# Nanobody design against ribosomal protein uL18

The target is the bacterial large ribosomal subunit protein uL18: MSQLPTTKTSTKSELRTRRHARVRSRINGTPERPRLAFSKSNRFVSAQLIDDVAGRTLVAAHGRAEKGAKKQVSLSVQAAAVGKEIAQKAKTAGIKTVVFDRAGFSYEGQVKALADAAREGGLAF

The starting nanobody, numbered sequentially along its chain: DVQLVESGGGLVQAGGSLGLSCAASGTDIEYVVMGWYRQAPGKQREMVATSYTEDYKKYADSAKGRFTISRDNAKNTVYLQMNSLKPEDTAVYYCNYRNDAAEYGDENYWGQGTQVTVSS

Computed backbone of the complex, before any changes:
Amino acid sequence: MSQLPTTKTSTKSELRTRRHARVRSRINGTPERPRLAFSKSNRFVSAQLIDDVAGRTLVAAHGRAEKGAKKQVSLSVQAAAVGKEIAQKAKTAGIKTVVFDRAGFSYEGQVKALADAAREGGLAF
Amino acid sequence: DVQLVESGGGLVQAGGSLGLSCAASGTDIEYVVMGWYRQAPGKQREMVATSYTEDYKKYADSAKGRFTISRDNAKNTVYLQMNSLKPEDTAVYYCNYRNDAAEYGDENYWGQGTQVTVSS
Repeated sequence: MSQLPTTKTSTKSELRTRRHARVRSRINGTPERPRLAFSKSNRFVSAQLIDDVAGRTLVAAHGRAEKGAKKQVSLSVQAAAVGKEIAQKAKTAGIKTVVFDRAGFSYEGQVKALADAAREGGLAF
Repeated sequence: DVQLVESGGGLVQAGGSLGLSCAASGTDIEYVVMGWYRQAPGKQREMVATSYTEDYKKYADSAKGRFTISRDNAKNTVYLQMNSLKPEDTAVYYCNYRNDAAEYGDENYWGQGTQVTVSS
């Protein structure tokens, strides 16, 4: 769990990190019900299933550029693909139920695309 | 720059089938979200089907089992096959393009629509 900064001024990155830590402190993944954690950057979307008890990532999926693509793949397209992939890896690992950690993002756009694809791939949450 | 041209609408009897096409130009649909929406008189435009990839698609509850969205990336065209049509499916059907890649910002384009009328 991240501690509060010691300075009066925080960068945008530090403020985002503190918001994420507060949300995550109310969400704990277990081996039986791991935490589905969402991340994104300007170029990529990713997700992990995390066992917070053991401090380990059980499965992960990361959006990638298509080989030979001349343009960036839409983040929503990546999010759907990542959600499908994480659900498939979860099934192979015997994981059926997760706790969704939106990482402080609203349930719209890329987050929704990922969550919907994961649910359609068989994850319960 | 991005243009979407729908075709294939028309009048069909209940229980019939109709195939819609959306030809895109000025873009490459392979890397973006494509969809079909519809708007009946006096109602809000609603999603019918969304295609994220050739293999991942979403449908409204009213369309599941009856409608199929598909894409042909080589022809830069998205399709909506509509089977078992009901009078309630009567609407203007719109093709939708969405691209949220960072290099473009949030782009959202619509075609002009094609009328589908299902008679009793």

All structures and binding effects here are model predictions, not experimental findings.

Step 1. D28T and E103D leave predicted binding about the same, so the starting design remains the reference. In the binder's CDR3, Glu103 lies against target Gln72, whereas the shorter Asp103 forms a salt bridge with target Arg43. The new Thr28 in CDR1 only grazes target Lys71.

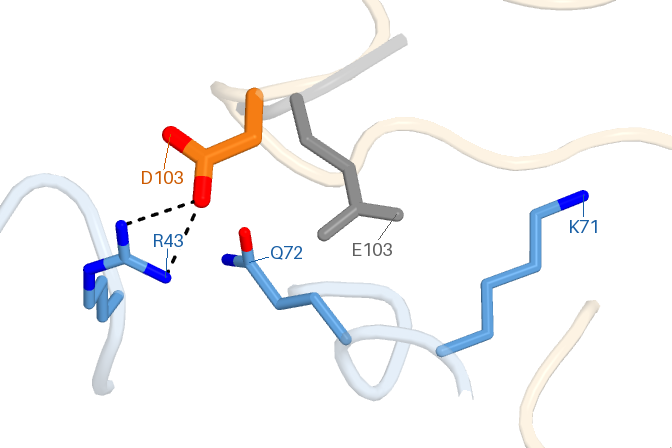
E103D near target Arg43, Lys71 and Gln72, with the old side chain gray, the new one orange and target residues blue. Only one of the repeated predictions is pictured each time, with dashes for its possible hydrogen bonds; a bond that most other predictions lack is treated as absent in the text.

Step 2. With V33I, Y52P, A101T and Y104F, predicted affinity is far lower, and the model cannot place the binder reliably. In the reference, the binder's CDR2 residue Tyr52 covers Ser76, Ala80 and Ala113 on the target's helices. Proline lacks that broad aromatic face and constrains the backbone, making it a plausible cause among the four edits.

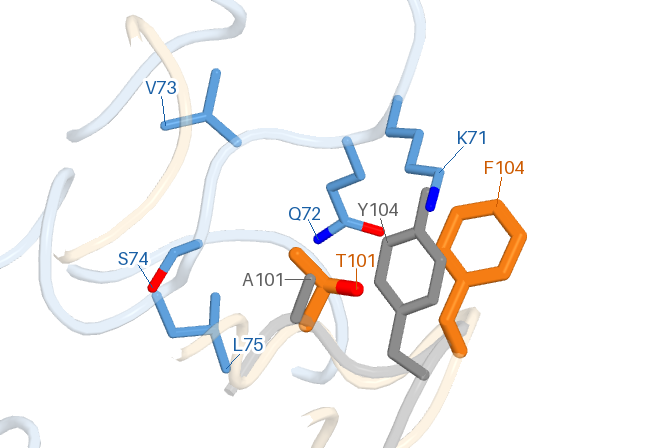
A101T and Y104F beside target residues Lys71 to Leu75.

Step 3. Y31R, A102P and Y104A are predicted to weaken binding, leaving the pose uncertain. All three replace binder residues that touch target loops: Tyr31 meets Glu66, Ala69 and Val73, Ala102 meets Asn42 and Gln72, and Tyr104 meets Lys71. Removing two rings while stiffening CDR3 may spoil this fit.

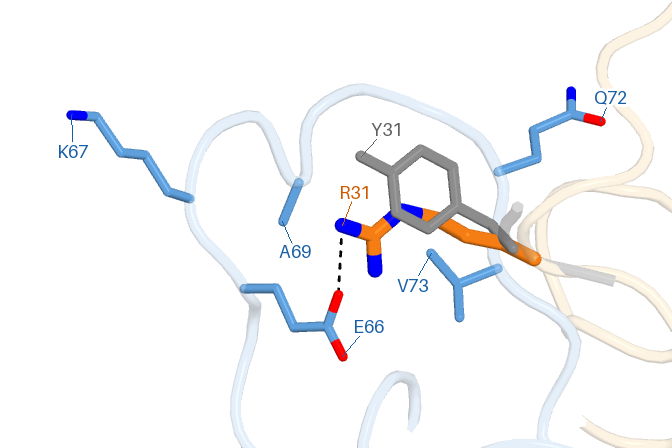
Y31R near target Glu66, Ala69 and Val73.

Step 4. Y52A and Y56K make the design much less likely to bind, by the model, and no dependable pose emerges. Binder Tyr56 normally rests on target Ala80, Ala117 and Glu120 and hydrogen-bonds to the Ala117 backbone. Losing both CDR2 rings probably leaves this alanine-rich surface poorly covered.

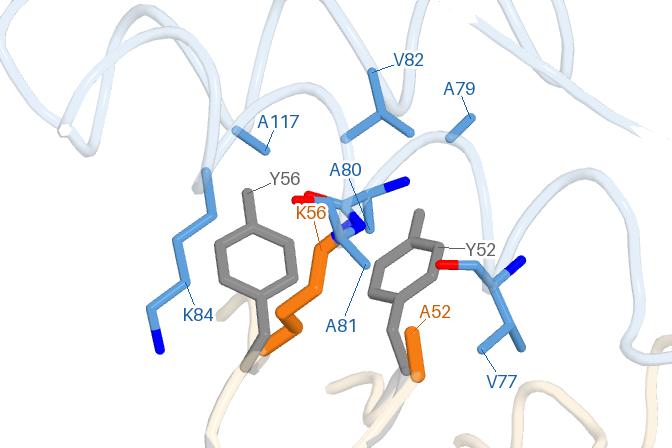
Y52A and Y56K laid onto the reference pose, near target Ala80, Lys84 and Ala117.

Step 5. The predicted effect of Y31E, Y52R and E103D is strongly negative, with no clear placement. Since E103D was tolerated in step 1, suspicion falls on the other edits. Both bring charge to largely nonpolar patches, and binder Glu31 could also repel target Glu66.

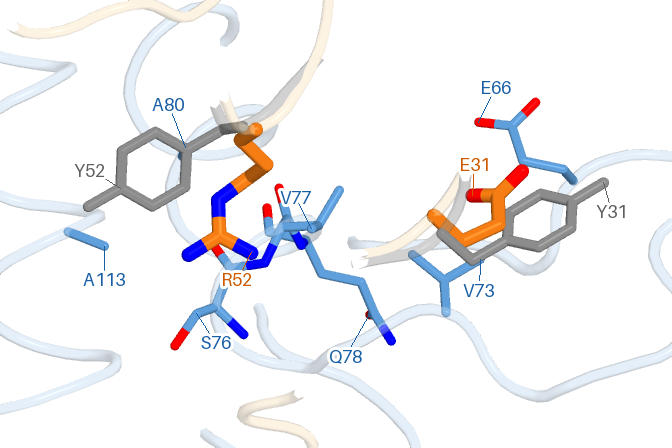
Y31E and Y52R laid onto the reference pose, near target Glu66, Val73, Ala80 and Ala113.

Step 6. Predicted binding is much weaker with Y31R and Y52L, and the pose is unresolved. Leucine keeps binder position 52 hydrophobic, but its branched shape may cover the target's helices less well than a flat ring. The accompanying Y31R prevents a clean test of that idea.

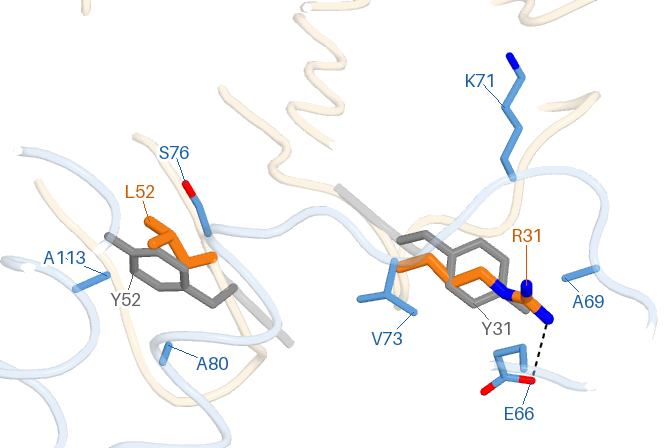
Y31R and Y52L near target Glu66, Val73, Ser76 and Ala113.

Step 7. N99Y and D100Y sharply lower predicted affinity, and the model settles on no pose. Binder Asn99 makes little contact, but Asp100 hydrogen-bonds to target Ser74, Ser76 and Gln110 and to the backbone of Leu75 and Ser76. A carboxylate suits this spot at the start of a helix, where backbone NH groups need partners, and tyrosine is unlikely to reproduce the network.

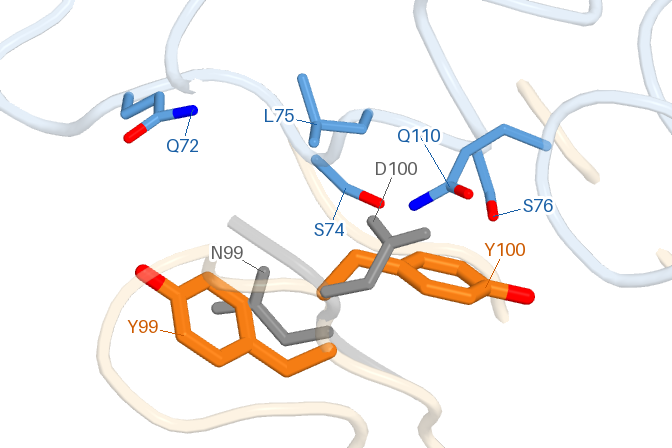
N99Y and D100Y laid onto the reference pose, near target Ser74, Leu75, Ser76 and Gln110.

Step 8. Y52F and A102Y produce no clear change in predicted binding, and neither is kept. Binder Phe52 retains tyrosine's contacts with target Ser76, Ala80 and Ala113, suggesting that the ring matters more than the hydroxyl. Binder Tyr102 still touches target Asn42 but loses the backbone hydrogen bond to Gln72, while binder Glu103 gains a salt bridge with target Arg43.

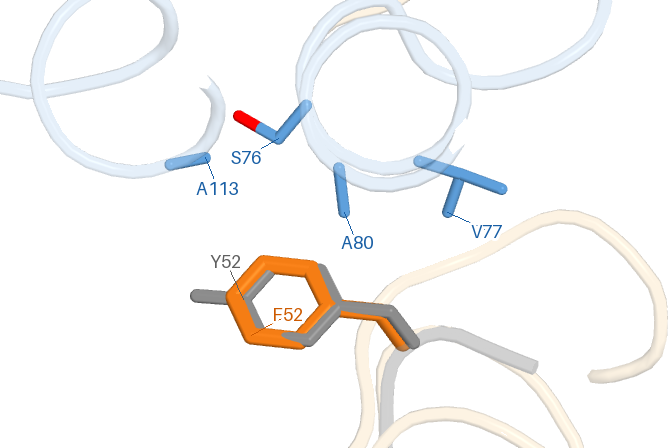
Y52F beside target Ser76, Val77, Ala80 and Ala113.

Step 9. T53F, A101S and Y104D are predicted to strengthen binding, and this design becomes the reference. Where the binder's Thr53 only brushed target Val77, Phe53 lies across Ala80, Ala81 and Lys84. Binder Ser101 turns a packing contact with target Gln72 into a hydrogen bond, while position 104 loses its contact with target Lys71. Broader coverage of the helix is a plausible explanation, though no edit is tested alone.

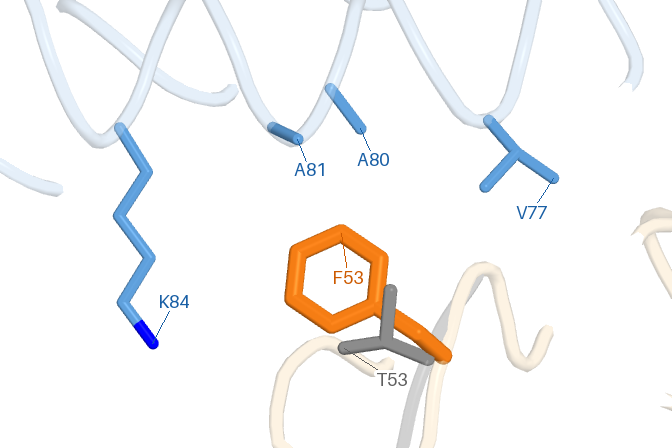
T53F beside target Val77, Ala80, Ala81 and Lys84.

Step 10. With T27R, Y31I and K58I, the design is less likely to bind, by the model. The binder loses Thr27's hydrogen bond to target Lys71 and Lys58's salt bridges to target Asp116 and Glu120, and neither replacement finds a lasting partner. Binder Ile31 keeps the backbone hydrogen bond to target Ser74, but touches Lys71 and Val73 in place of Glu66, Ala69 and Val73. The lost polar contacts may account for the decline.

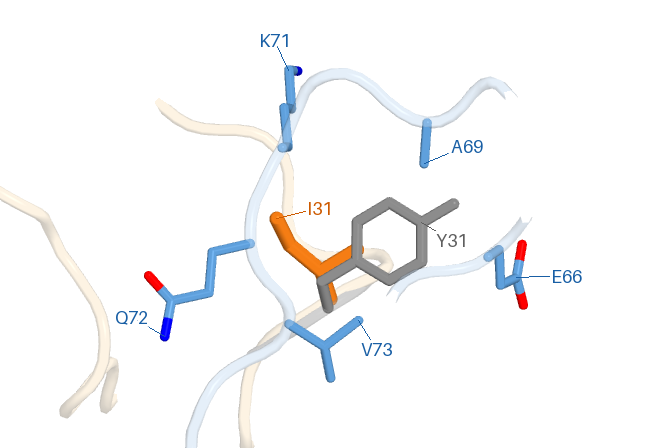
Y31I near target Glu66, Ala69, Lys71 and Val73.

Step 11. Predicted affinity is higher with R98F and E103D, and both pass into the new reference. Binder Phe98 only skims target Ser74 and Ser76, much as arginine skimmed Ser74, and binder Asp103 has no persistent partner here. These contacts do not explain the gain.

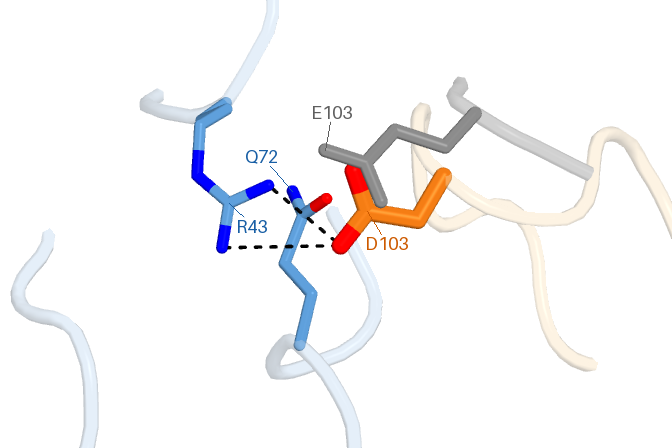
E103D near target Arg43 and Gln72.

Step 12. T27I, Y52L, Y97H and A102S greatly weaken predicted binding and leave the placement unclear. Binder positions 97 and 102 have little or no contact in the reference. Likelier causes are the loss of binder Thr27's hydrogen-bonding hydroxyl near target Lys71 and, as in step 6, the ring at binder position 52.

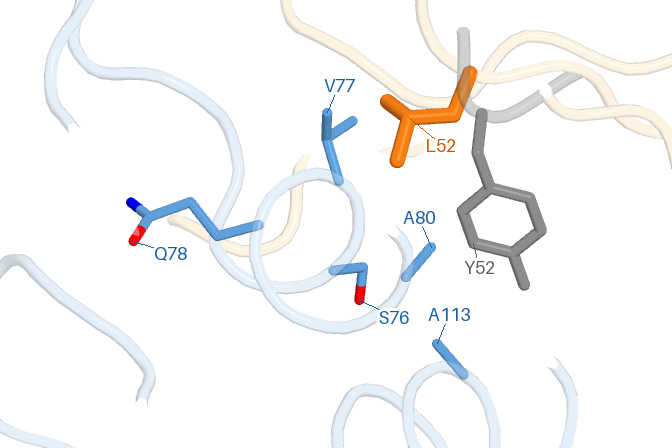
Y52L laid onto the reference pose, near target Ser76, Ala80 and Ala113.

Step 13. For D28T, K58Y and A102T, the predicted effect is negative. Binder Tyr58 lies against target Asp116 and Glu120, replacing lysine's salt bridges, and neither new threonine holds a contact. Binder Tyr52 also slips off target Ser76, and binder Phe53 off target Lys84, so CDR2 may sit less snugly.

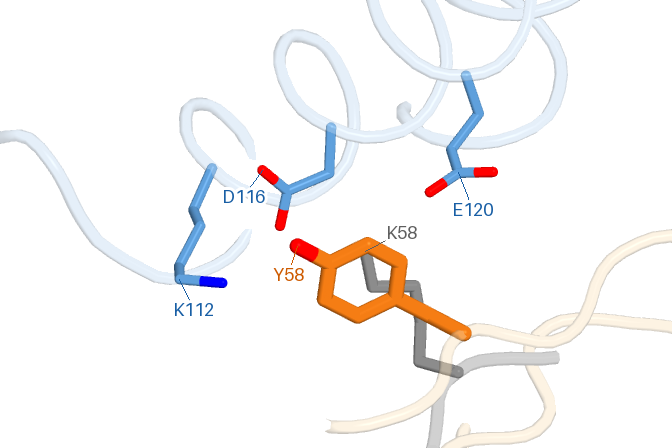
K58Y near target Lys112, Asp116 and Glu120.

Step 14. K57A, K58Y, F98K and A102T give stronger predicted binding, and all four enter the reference. Binder Tyr58 again trades salt bridges for packing, but now binder Thr102 hydrogen-bonds to target Gln72, including through its backbone. The binder's framework Lys64 pairs with target Glu120 and its Val33 meets target Ser76, although its Tyr31 leaves target Glu66. Binder positions 57 and 98 make little or no contact. Since K58Y and A102T also appear in step 13, their value seems to depend on the surrounding sequence.

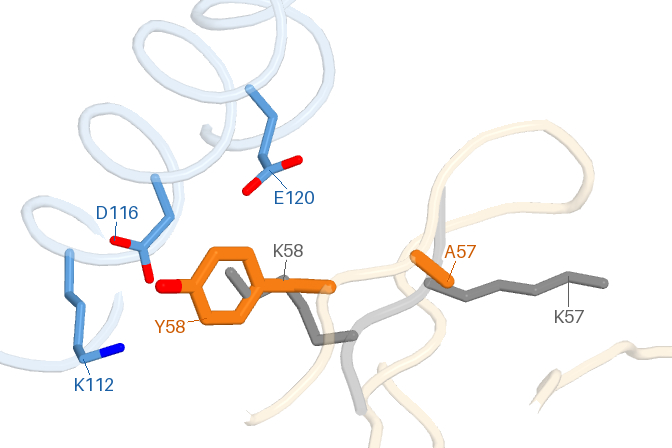
K57A and K58Y near target Lys112, Asp116 and Glu120.

Step 15. D100Y and D104E make binding far less likely, by the model, with no trustworthy pose. Binder Asp104 forms a salt bridge with target Lys71 in this reference, and glutamate at least preserves its charge. Together with step 7, that points to the loss of binder Asp100's hydrogen bonds as the probable cause.

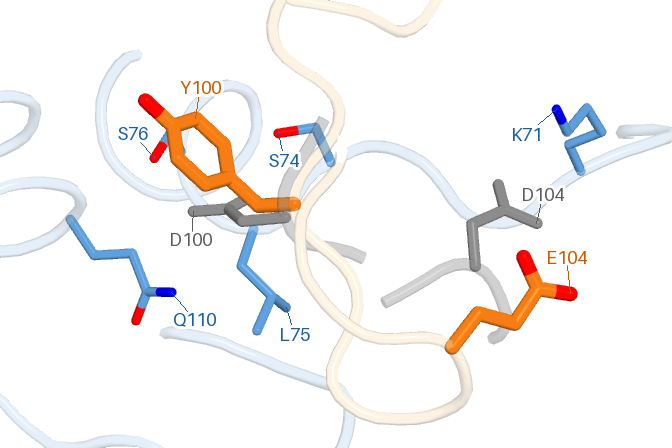
D100Y and D104E laid onto the reference pose, near target Lys71, Ser74, Ser76 and Gln110.

Step 16. Predicted affinity is essentially unchanged by Y58F, T102Y and D103E, so the reference stays. Binder Phe58 keeps target Asp116 and Glu120 and adds Ala117. Binder Tyr102 reaches target Asn42 but retains only its backbone bond to Gln72, and binder Glu103, like the aspartate it replaces, pairs with target Arg43. Binder Tyr56 shifts from target Ala80 toward Lys84, losing its bond to Ala117. Gains and losses appear to balance.

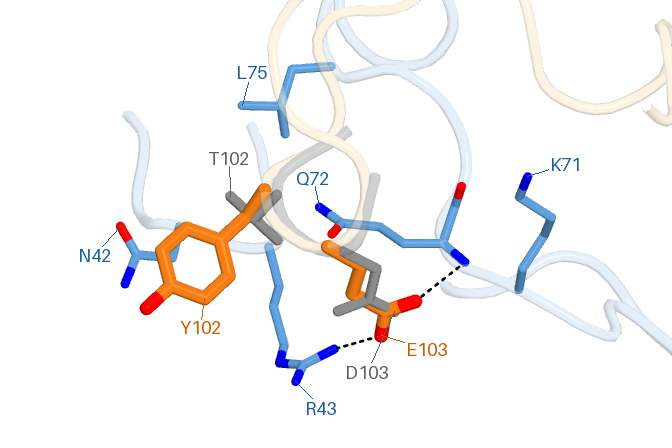
T102Y and D103E near target Asn42, Arg43 and Gln72.

Step 17. Y56N, Y58H, T102Q and D104L are predicted to weaken binding greatly. Binder Asn56 hydrogen-bonds to target Glu120 but no longer covers Ala80 and Ala117, and binder His58 touches only target Asp116. Binder Gln102 exchanges its bonds to target Gln72 for packing against Asn42 and Leu75, while binder Leu104 cannot form the salt bridge to target Lys71. Binder Tyr52 gains a hydrogen bond to target Asp116, apparently too little to offset losses in both CDR2 and CDR3.

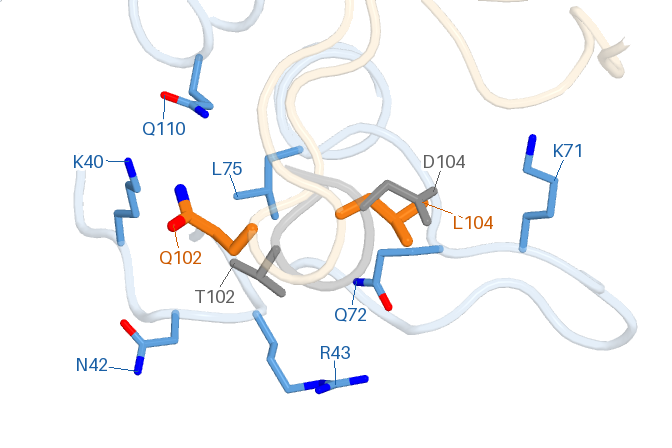
T102Q and D104L near target Asn42, Lys71, Gln72 and Leu75.

The best design overall comes from step 14. It has a confidently modelled interface and much stronger predicted binding than the start, and carries T53F, K57A, K58Y, R98K, A101S, A102T, E103D and Y104D: DVQLVESGGGLVQAGGSLGLSCAASGTDIEYVVMGWYRQAPGKQREMVATSYFEDYAYYADSAKGRFTISRDNAKNTVYLQMNSLKPEDTAVYYCNYKNDSTDDGDENYWGQGTQVTVSS

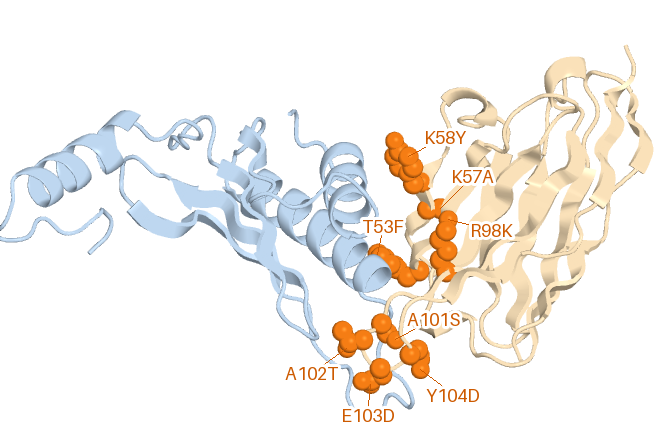
The final complex, with the target pale blue, the binder pale orange and side chains that differ from the start shown as orange spheres.

The predictions favor aromatic rings against the target's helices around Ala80, Ala113 and Ala117, supplied by binder positions 52, 53 and 56, with position 58 alongside. Tyrosine or phenylalanine serves at 52 and 58. Against the target's loops, they favor binder Tyr31 beside Val73 and a polar CDR3: Asp100 at Ser74, Ser76 and Gln110, small hydroxyl-bearing residues at 101 and 102 beside Gln72, and acids at 103 and 104 facing Arg43 and Lys71. Because every step combines edits, these preferences are inferences. The changes to avoid, by the model, are non-aromatic residues at binder positions 31, 52 and 56, and a bulky ring in place of Asp100.